# Substitutions in a minibinder against a DUF924 protein

The target is a DUF924 domain-containing protein from Pseudomonadota.

Target sequence: MTRKPGLREELLRFWFEESGPERWFAKSDEFDETIRERFLADYEAAARGDYDDWRSSGAGCVALCVLLDQFPRNLFRDDARSFATDARALGIARHAVDSGLDMAENMSRDMRKFLYLPFEHSEDLDDQRFCMKLMAERLDPVGEDLDWARKHLVIIERFGRFPHRNEALGRESTPEELEFLKEPDSSF

Starting binder: QRRRGRRSEEEEEEEEERRLRHLEFMLDLYADSDDDELERFFERFAPRLSDPMRRRALRRYRAFLRRR

Computed backbone of the complex, before any changes:
């Protein structure tokens, strides 16, 4: 399989320069289709490990996390595949943090945000607590990102998993989870 | 009719409560951490507050330290 030349730089421009907050966190069929048309094959290559050498730099780690953590949520809505590469993205994020790559000079605050989101998406309570500390210490101790991280952590504290994923993952919800799912912000 | 200073006042109250909620939550996370981690967090957190809010935050921080 042949690697796409210049993909890392194209992906970073797409996500951080061409897109931005109004696209990152809103549902848009147009945005989803743009990601599918431009990057679906590249996601599949990354999922196979074809770009794992990008983990040698902070920017490369962020690009991998966007591919493996973010794009599946646009590509595979309401499907288990949305989450299929979360563990791999988390491993890359942890490597970056442990190696200090997240704090390299060329790492913007927005880049660090997307490097830390794999921790926020983990169903492991220790990862959630680590996410809170990362957001508070390396992003903004009073910012909105910390508030979103807190909202994720309290769900994992309460249920040990994200109930909104149960249907897509074929997991049976408990009565308490079903009641929680009636709340308007239960799935973010 | 004027849509107004109440909005600003309501926004300030909501922001103050959010920041105190963050503080309380972070203190719980640091309950068993060493004092250096907690102190570094608070030193970054407190300057982001208005003077009245900083005084409230400091009282809670000191109360937490007494309970440890």
């Amino acid at each position: 399989m042949t690697r796409k030349p210049g993909l890392r730089e194209e992906l970073l421009r797409f996500w951080f320069e061409e897109s931005g907050p109004e696209r990152w966190f809103a549902k848009s069929d147009e945005f989803d289709e743009t990601i599918r048309e431009r990057f679906l094959a590249d996601y599949e290559a990354a999922a196979r490990g074809d770009y794992d050498d990008w983990r040698s730099s902070g920017a490369g780690c962020v690009a991998l996390c966007v591919l493996l953590d973010q794009f599946p949520r646009n590509l595979f809505r309401d499907d288990a595949r949305s989450f299929a590469t979360d563990a791999r993205a988390l491993g890359i994020a942890r490597h970056a943090v442990d190696s200090g790559l997240d704090m390299a000079e060329n790492m913007s605050r927005d880049m660090r945000k997307f490097l830390y989101l794999p921790f926020e998406h983990s169903e492991d309570l220790d990862d959630q607590r680590f996410c809170m500390k990362l957001m508070a210490e390396r992003l903004d101790p009073v910012g909105e990102d910390l508030d979103w991280a807190r909202k994720h952590l309290v769900i994992i504290e309460r249920f040990g998993r994200f109930p909104h994923r149960n249907e897509a993952l074929g997991r049976e919800s408990t009565p308490e989870e079903l009641e929680f799912l009636k709340e308007p912000d239960s799935s973010f | 009719q004027r849509r107004r200073g109440r909005r600003s006042e309501e926004e300030e109250e909501e922001e103050e409560e959010r920041r105190l909620r963050h503080l309380e939550f972070m203190l719980d996370l640091y309950a068993d951490s060493d004092d250096d981690e907690l102190e570094r967090f608070f030193e970054r957190f407190a300057p982001r507050l208005s003077d009245p809010m900083r005084r409230r935050a400091l009282r809670r921080y000191r109360a937490f330290l007494r309970r440890r």

Each effect below comes from comparing predicted interfaces, so structures and outcomes alike are computed, not measured.

1. What does E to D at position 37, in the binder's second helix, do? Result: The candidate ranks about the same, and the starting design remains the parent sequence. E37 forms a salt bridge with target K133, whereas the shorter aspartate loses it and sits near the like-charged target E137. Binder R44 trades its packing on E137 for a hydrogen bond to the target's L139 backbone, and binder F41 reaches target P141. These gains may offset the losses.

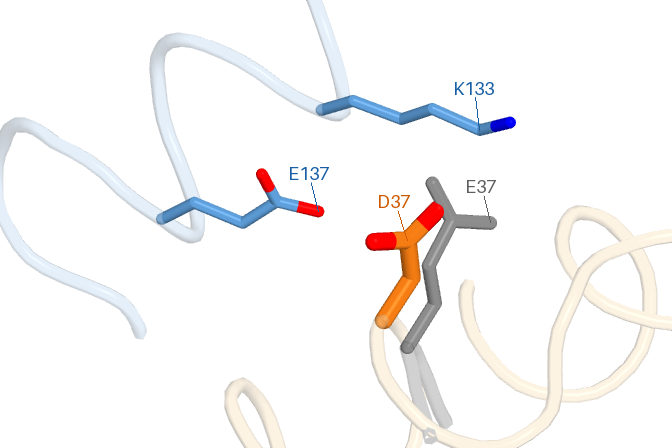
E to D at position 37 beside target K133 and E137, with the old side chain gray, the new one orange and target residues blue. Each close-up shows one of several predicted models, with close polar atoms joined by dashes; only those that persist from model to model count as bonds in the text.

2. How does the binder respond to E to Y at position 15, F to W at 41 and F to L at 45? Result: It ranks lower, and the substitutions are dropped. In the parent sequence, E15 on the first helix only grazes target V142, while on the second helix F41 rests on target A136 and F45 on P141 and V142. The candidate cannot be placed reliably. Resizing both phenylalanines may spoil their fit to this nonpolar patch, but no single substitution can be blamed.

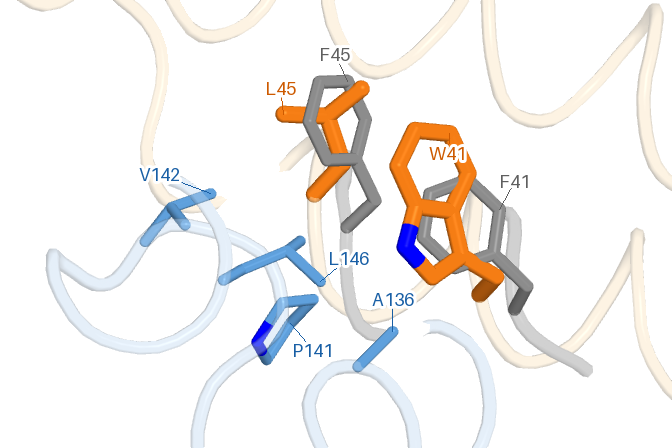
F to W at 41 and F to L at 45, laid onto the earlier pose, with target A136, P141, V142 and L146.

3. What about H to G at position 22 with F to I at 64? Result: The pair is computed to be unfavorable and is not kept. Binder H22, in the first helix, lies against target L146 and D147, while F64 in the third helix has no lasting contact with the target. The candidate's binding position is uncertain. Glycine removes the packing side chain and tends to loosen a helix, though the substitution at 64 could also affect the binder's fold.

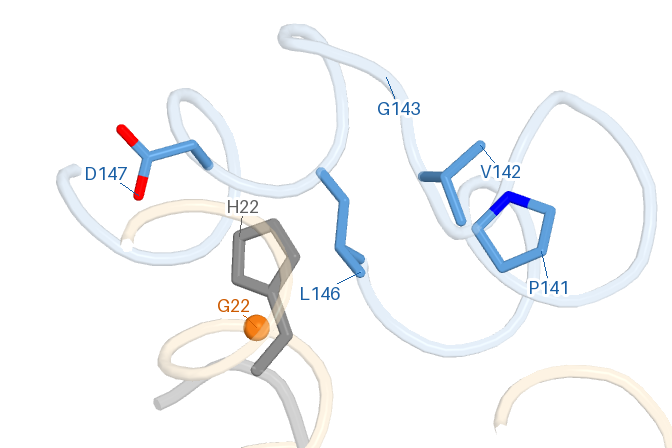
H to G at position 22, with target P141, V142, G143, L146 and D147.

4. How do R to H at position 18, F to P at 25 and L to F at 29 fare, all in the first helix? Result: The candidate ranks worse, so the parent sequence stands. Binder R18 just brushes target D147, but F25 nestles among target M132, R150, L153 and V154, and L29 lies on R129 and M132. No dependable arrangement emerges for the new complex. Proline is a plausible suspect, since it removes the aromatic ring and interrupts the helix's backbone hydrogen bonding, but it is not tested alone.

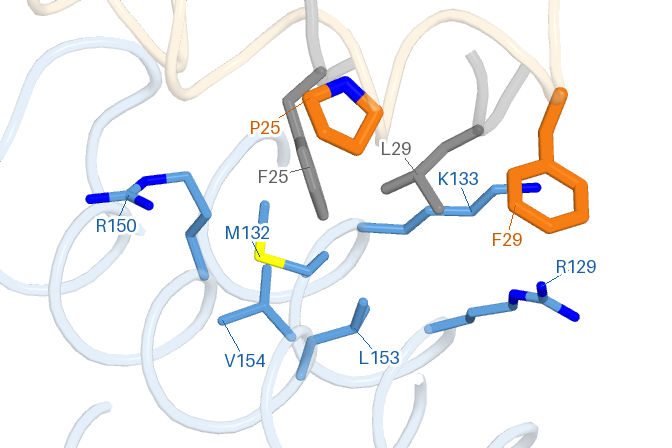
F to P at 25 and L to F at 29, laid onto the earlier pose, with target R129, M132, K133, R150, L153 and V154.

5. What happens with F to L at position 25 and L to A at 29? Result: This candidate is predicted to bind more weakly and is set aside. Its placement is again uncertain. Both new residues are nonpolar and suit a helix, but both are smaller, so they may leave too little bulk to cover target M132 and its neighbors.

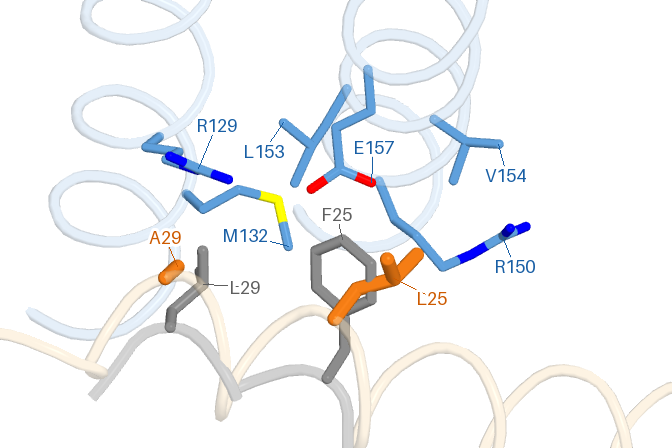
F to L at 25 and L to A at 29, with target R129, M132, R150, L153, V154 and E157.

6. Does E to Q at position 16, in the first helix, make a difference? Result: The candidate ranks higher and becomes the parent sequence. Neither side chain holds a contact with the target. Elsewhere, binder R44 gains a hydrogen bond to the target's L139 backbone while approaching the like-charged R109, and binder H22 leaves target D147. Removing a charge from a glutamate-rich stretch might steady the helix, but the contacts offer no clear explanation.

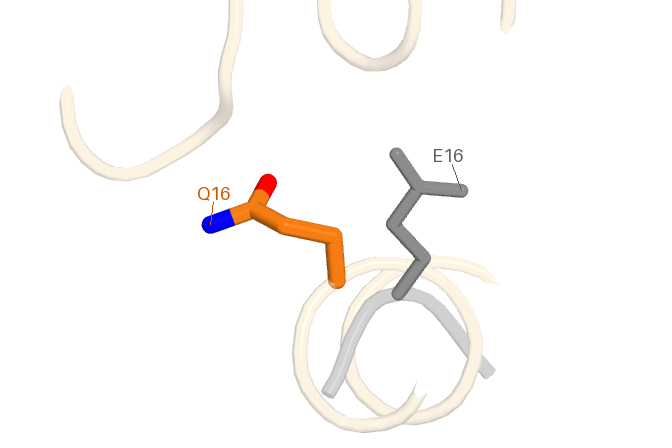
E to Q at position 16, with no target residue close enough to draw.

7. What comes of E to S at position 15 with R to Y at 19? Result: The pair ranks worse and is discarded. Tyrosine at 19 leans on target V142 just as arginine does, while serine at 15 gives up glutamate's faint touch on that residue. Binder R44 moves away from target R109 and loses its packing on P141. Thinner coverage of the target's P141 and V142 loop may be the cost, though either substitution could be responsible.

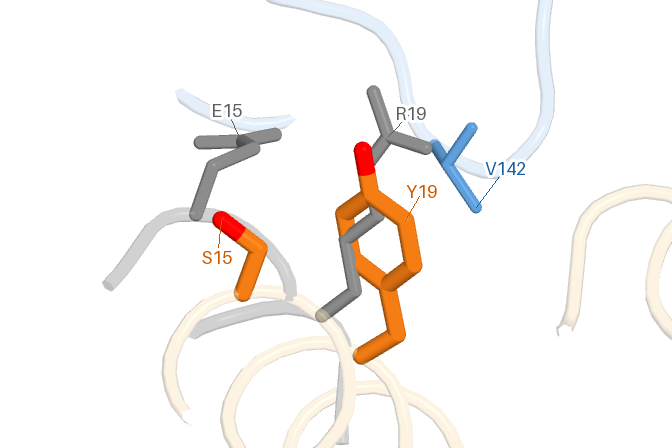
R to Y at 19 and E to S at 15, beside target V142.

8. And R to H at position 19 on its own? Result: The substitution is computed to be unfavorable, so R19 stays. Histidine also touches target V142. Binder H22 gains packing and a hydrogen bond with target D147, and M26 reaches target A136. Binder E37 loses its salt bridge to K133, while like-charge encounters with target E137 and R109 disappear. These mixed shifts do not explain the outcome, but evidently touching V142 is not enough to replace arginine.

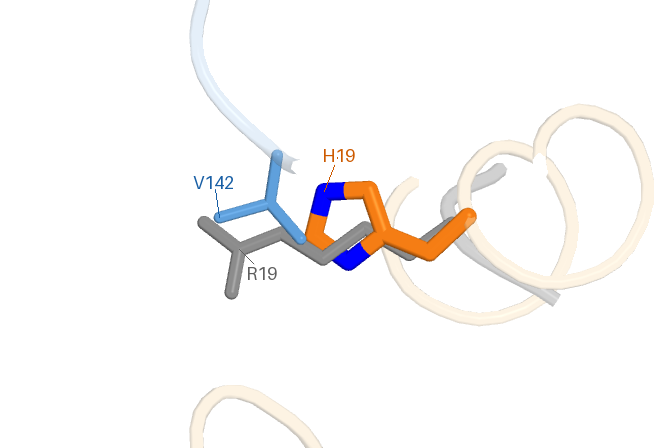
R to H at position 19, beside target V142.

9. What is the effect of F to Q at position 45? Result: The candidate is predicted to bind far more weakly, and it is dropped. Binder F45 covers target P141 and V142, whereas with glutamine the complex has no trustworthy arrangement. Proline and valine side chains offer an amide nothing to hydrogen bond with, which suggests that this spot needs a nonpolar partner.

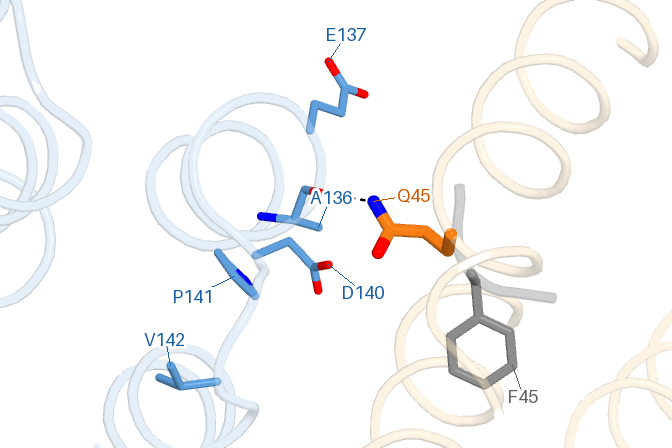
F to Q at position 45, with target A136, E137, D140, P141 and V142.

10. How do R to Y at position 21 and H to L at 22 work together? Result: The candidate ranks far better and takes over as the parent sequence. Binder R21 has no stable partner, but tyrosine lies against target R150. At 22, histidine touches target L146 and R150, while leucine keeps only L146. Binder R44 loses its hydrogen bond to the L139 backbone. An aromatic ring is probably a better neighbor for R150 than another positive charge, and leucine matches the greasy L146, but their contributions cannot be separated.

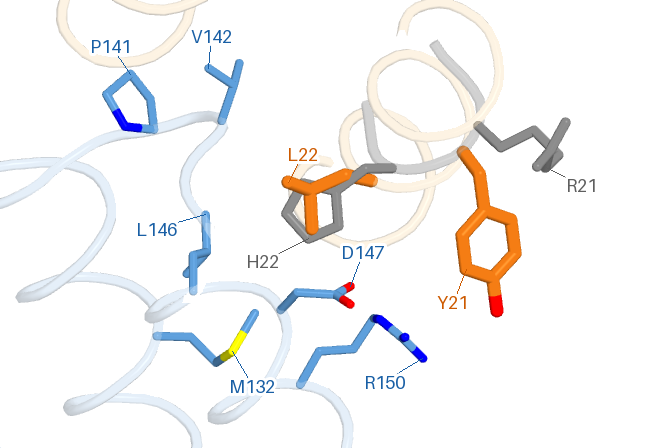
R to Y at 21 and H to L at 22, with target M132, P141, V142, L146, D147 and R150.

11. What does E to H at position 15 do? Result: It ranks lower and is not carried forward. Like glutamate, histidine only skims target V142. Binder L22 adds packing on target D147 and R150, but binder R18 loses a hydrogen bond to the V142 backbone. E15 sits about one helical turn from R18 and may help hold that arginine in place.

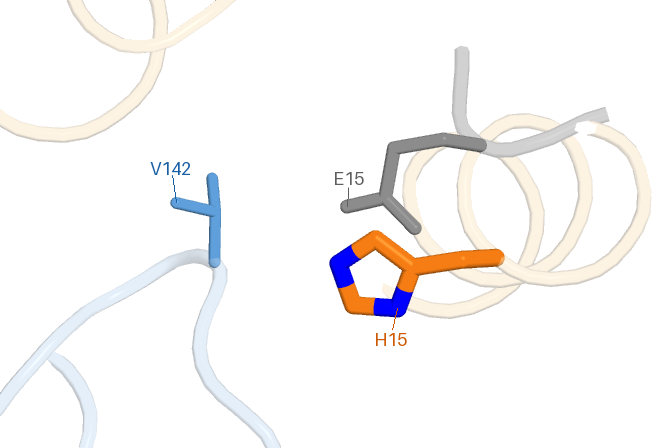
E to H at position 15, beside target V142.

12. Does Q to M at position 1, the binder's N-terminus, matter? Result: The ranking is essentially unchanged, and the parent sequence keeps Q1. Neither residue settles on the target, so methionine's nonpolar side chain has no partner here. Binder E37 moves away from the like-charged target E137, with no evident benefit.

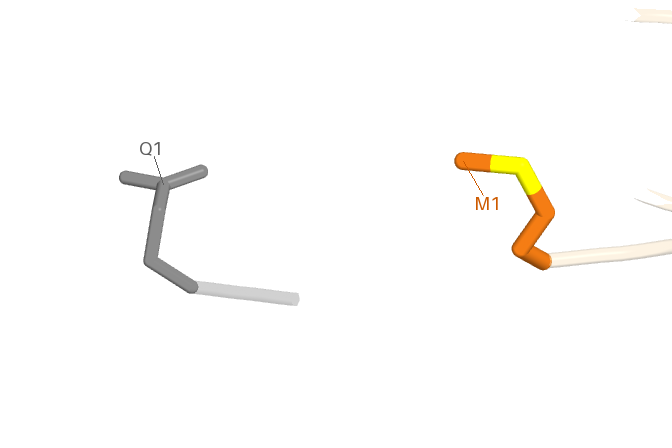
Q to M at position 1, with the old binder laid onto the new pose and no target residue close enough to draw.

13. What follows from L to I at position 29, D to R at 32 and F to M at 45? Result: The candidate is predicted to bind more tightly, and all three enter the parent sequence. Isoleucine keeps leucine's contacts with target R129 and M132 and adds K133. D32 has no regular partner, whereas arginine packs on target R129 despite their shared charge. Methionine at 45 stays on target V142 but leaves P141, remaining nonpolar where glutamine was not. Binder L22 reaches target D147, M26 reaches A136, and E37 exchanges its K133 salt bridge for packing on E137. Broader packing may explain the gain, which belongs to the set as a whole.

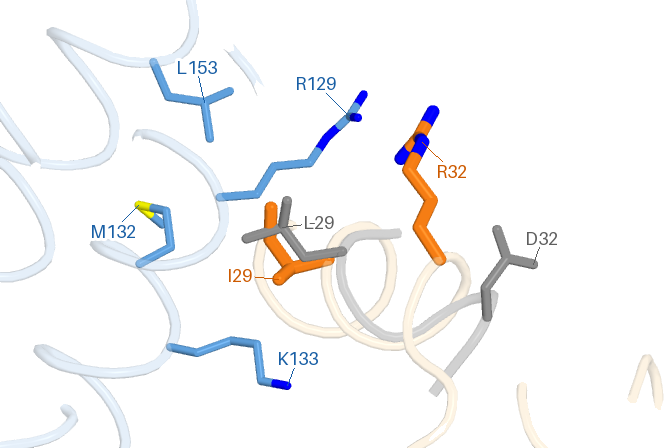
L to I at 29 and D to R at 32, with target R129, M132, K133 and L153.

14. How does E to H at position 15 fare in this parent sequence? Result: It ranks far worse, and E15 is retained. Histidine no longer even grazes target V142. Binder E37 leaves target E137 and recovers its salt bridge with K133, but binder R18 again loses its hydrogen bond to the V142 backbone. The repeated loss supports the idea that E15 helps indirectly, through R18.

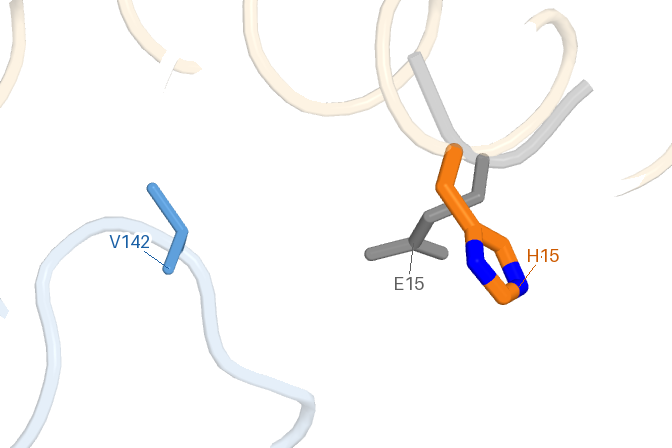
E to H at position 15 in the later parent sequence, beside target V142.

15. And what does Q to M at position 1 do in this parent sequence? Result: The candidate ranks higher, and the substitution is kept. Glutamine makes no persistent contact, but methionine now rests on the target's E22, perhaps along the nonpolar part of its side chain. The same substitution was neutral when it found no partner, so its value appears to depend on the rest of the binder.

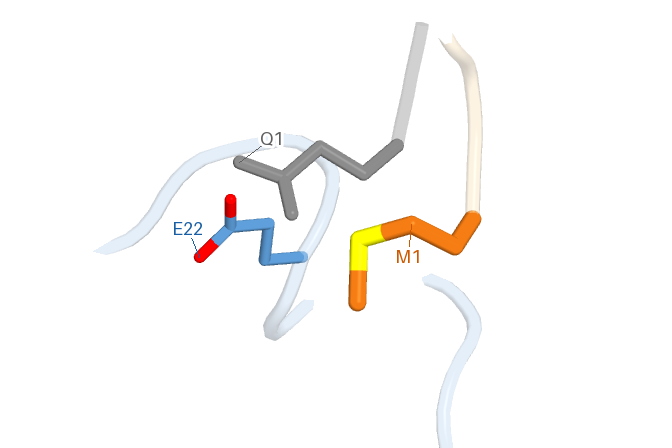
Q to M at position 1, beside target E22.

Candidate 15 is the best design overall. It ranks far better than the start and has a confidently predicted interface, carrying M1, Q16, Y21, L22, I29, R32 and M45.

Final binder: MRRRGRRSEEEEEEEQERRLYLLEFMLDIYARSDDDELERFFERMAPRLSDPMRRRALRRYRAFLRRR

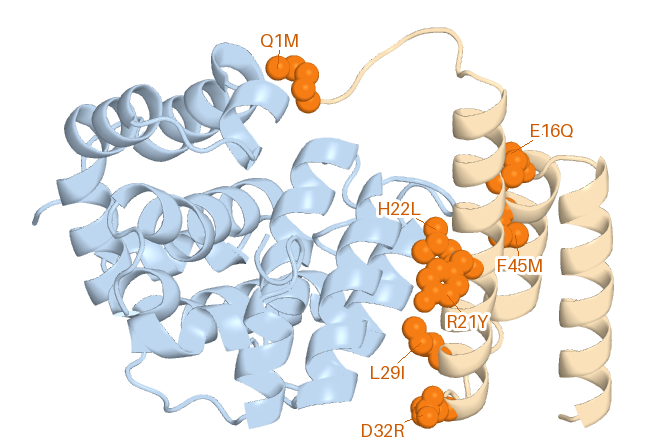
The whole final complex, with the target pale blue, the binder pale orange and side chains that differ from the start as orange spheres.

For this target, the predictions favor broad, mostly nonpolar packing from the binder's first two helices. On the first, they favor aromatic Y21 and F25 against target R150, with F25 also on V154, and sizable nonpolar residues at 22, 26 and 29 over target L146, A136 and M132. On the second, F41 and a nonpolar residue at 45, phenylalanine or methionine, cover target A136, P141 and V142. Most of these positions changed only in groups or not at all, and the clearest single-position evidence is at 45.

Around that core, the favored design uses arginines: binder R18 and R44 hydrogen bond to the target's backbone in and near the L139 to G143 loop, R19 rests on V142, and R48 pairs with D140. The predictions also favor keeping glutamate at 15 and using glutamine at 16, though neither makes much contact, and methionine at 1 where it can reach the target.

They disfavor glutamine at 45, histidine at 15 or 19, and combinations that shrink the core side chains or put glycine or proline into the first helix. Charge pairing alone is a poor guide, since the salt bridge between binder E37 and target K133 does not track the ranking, and the best design tolerates several like-charged neighbors.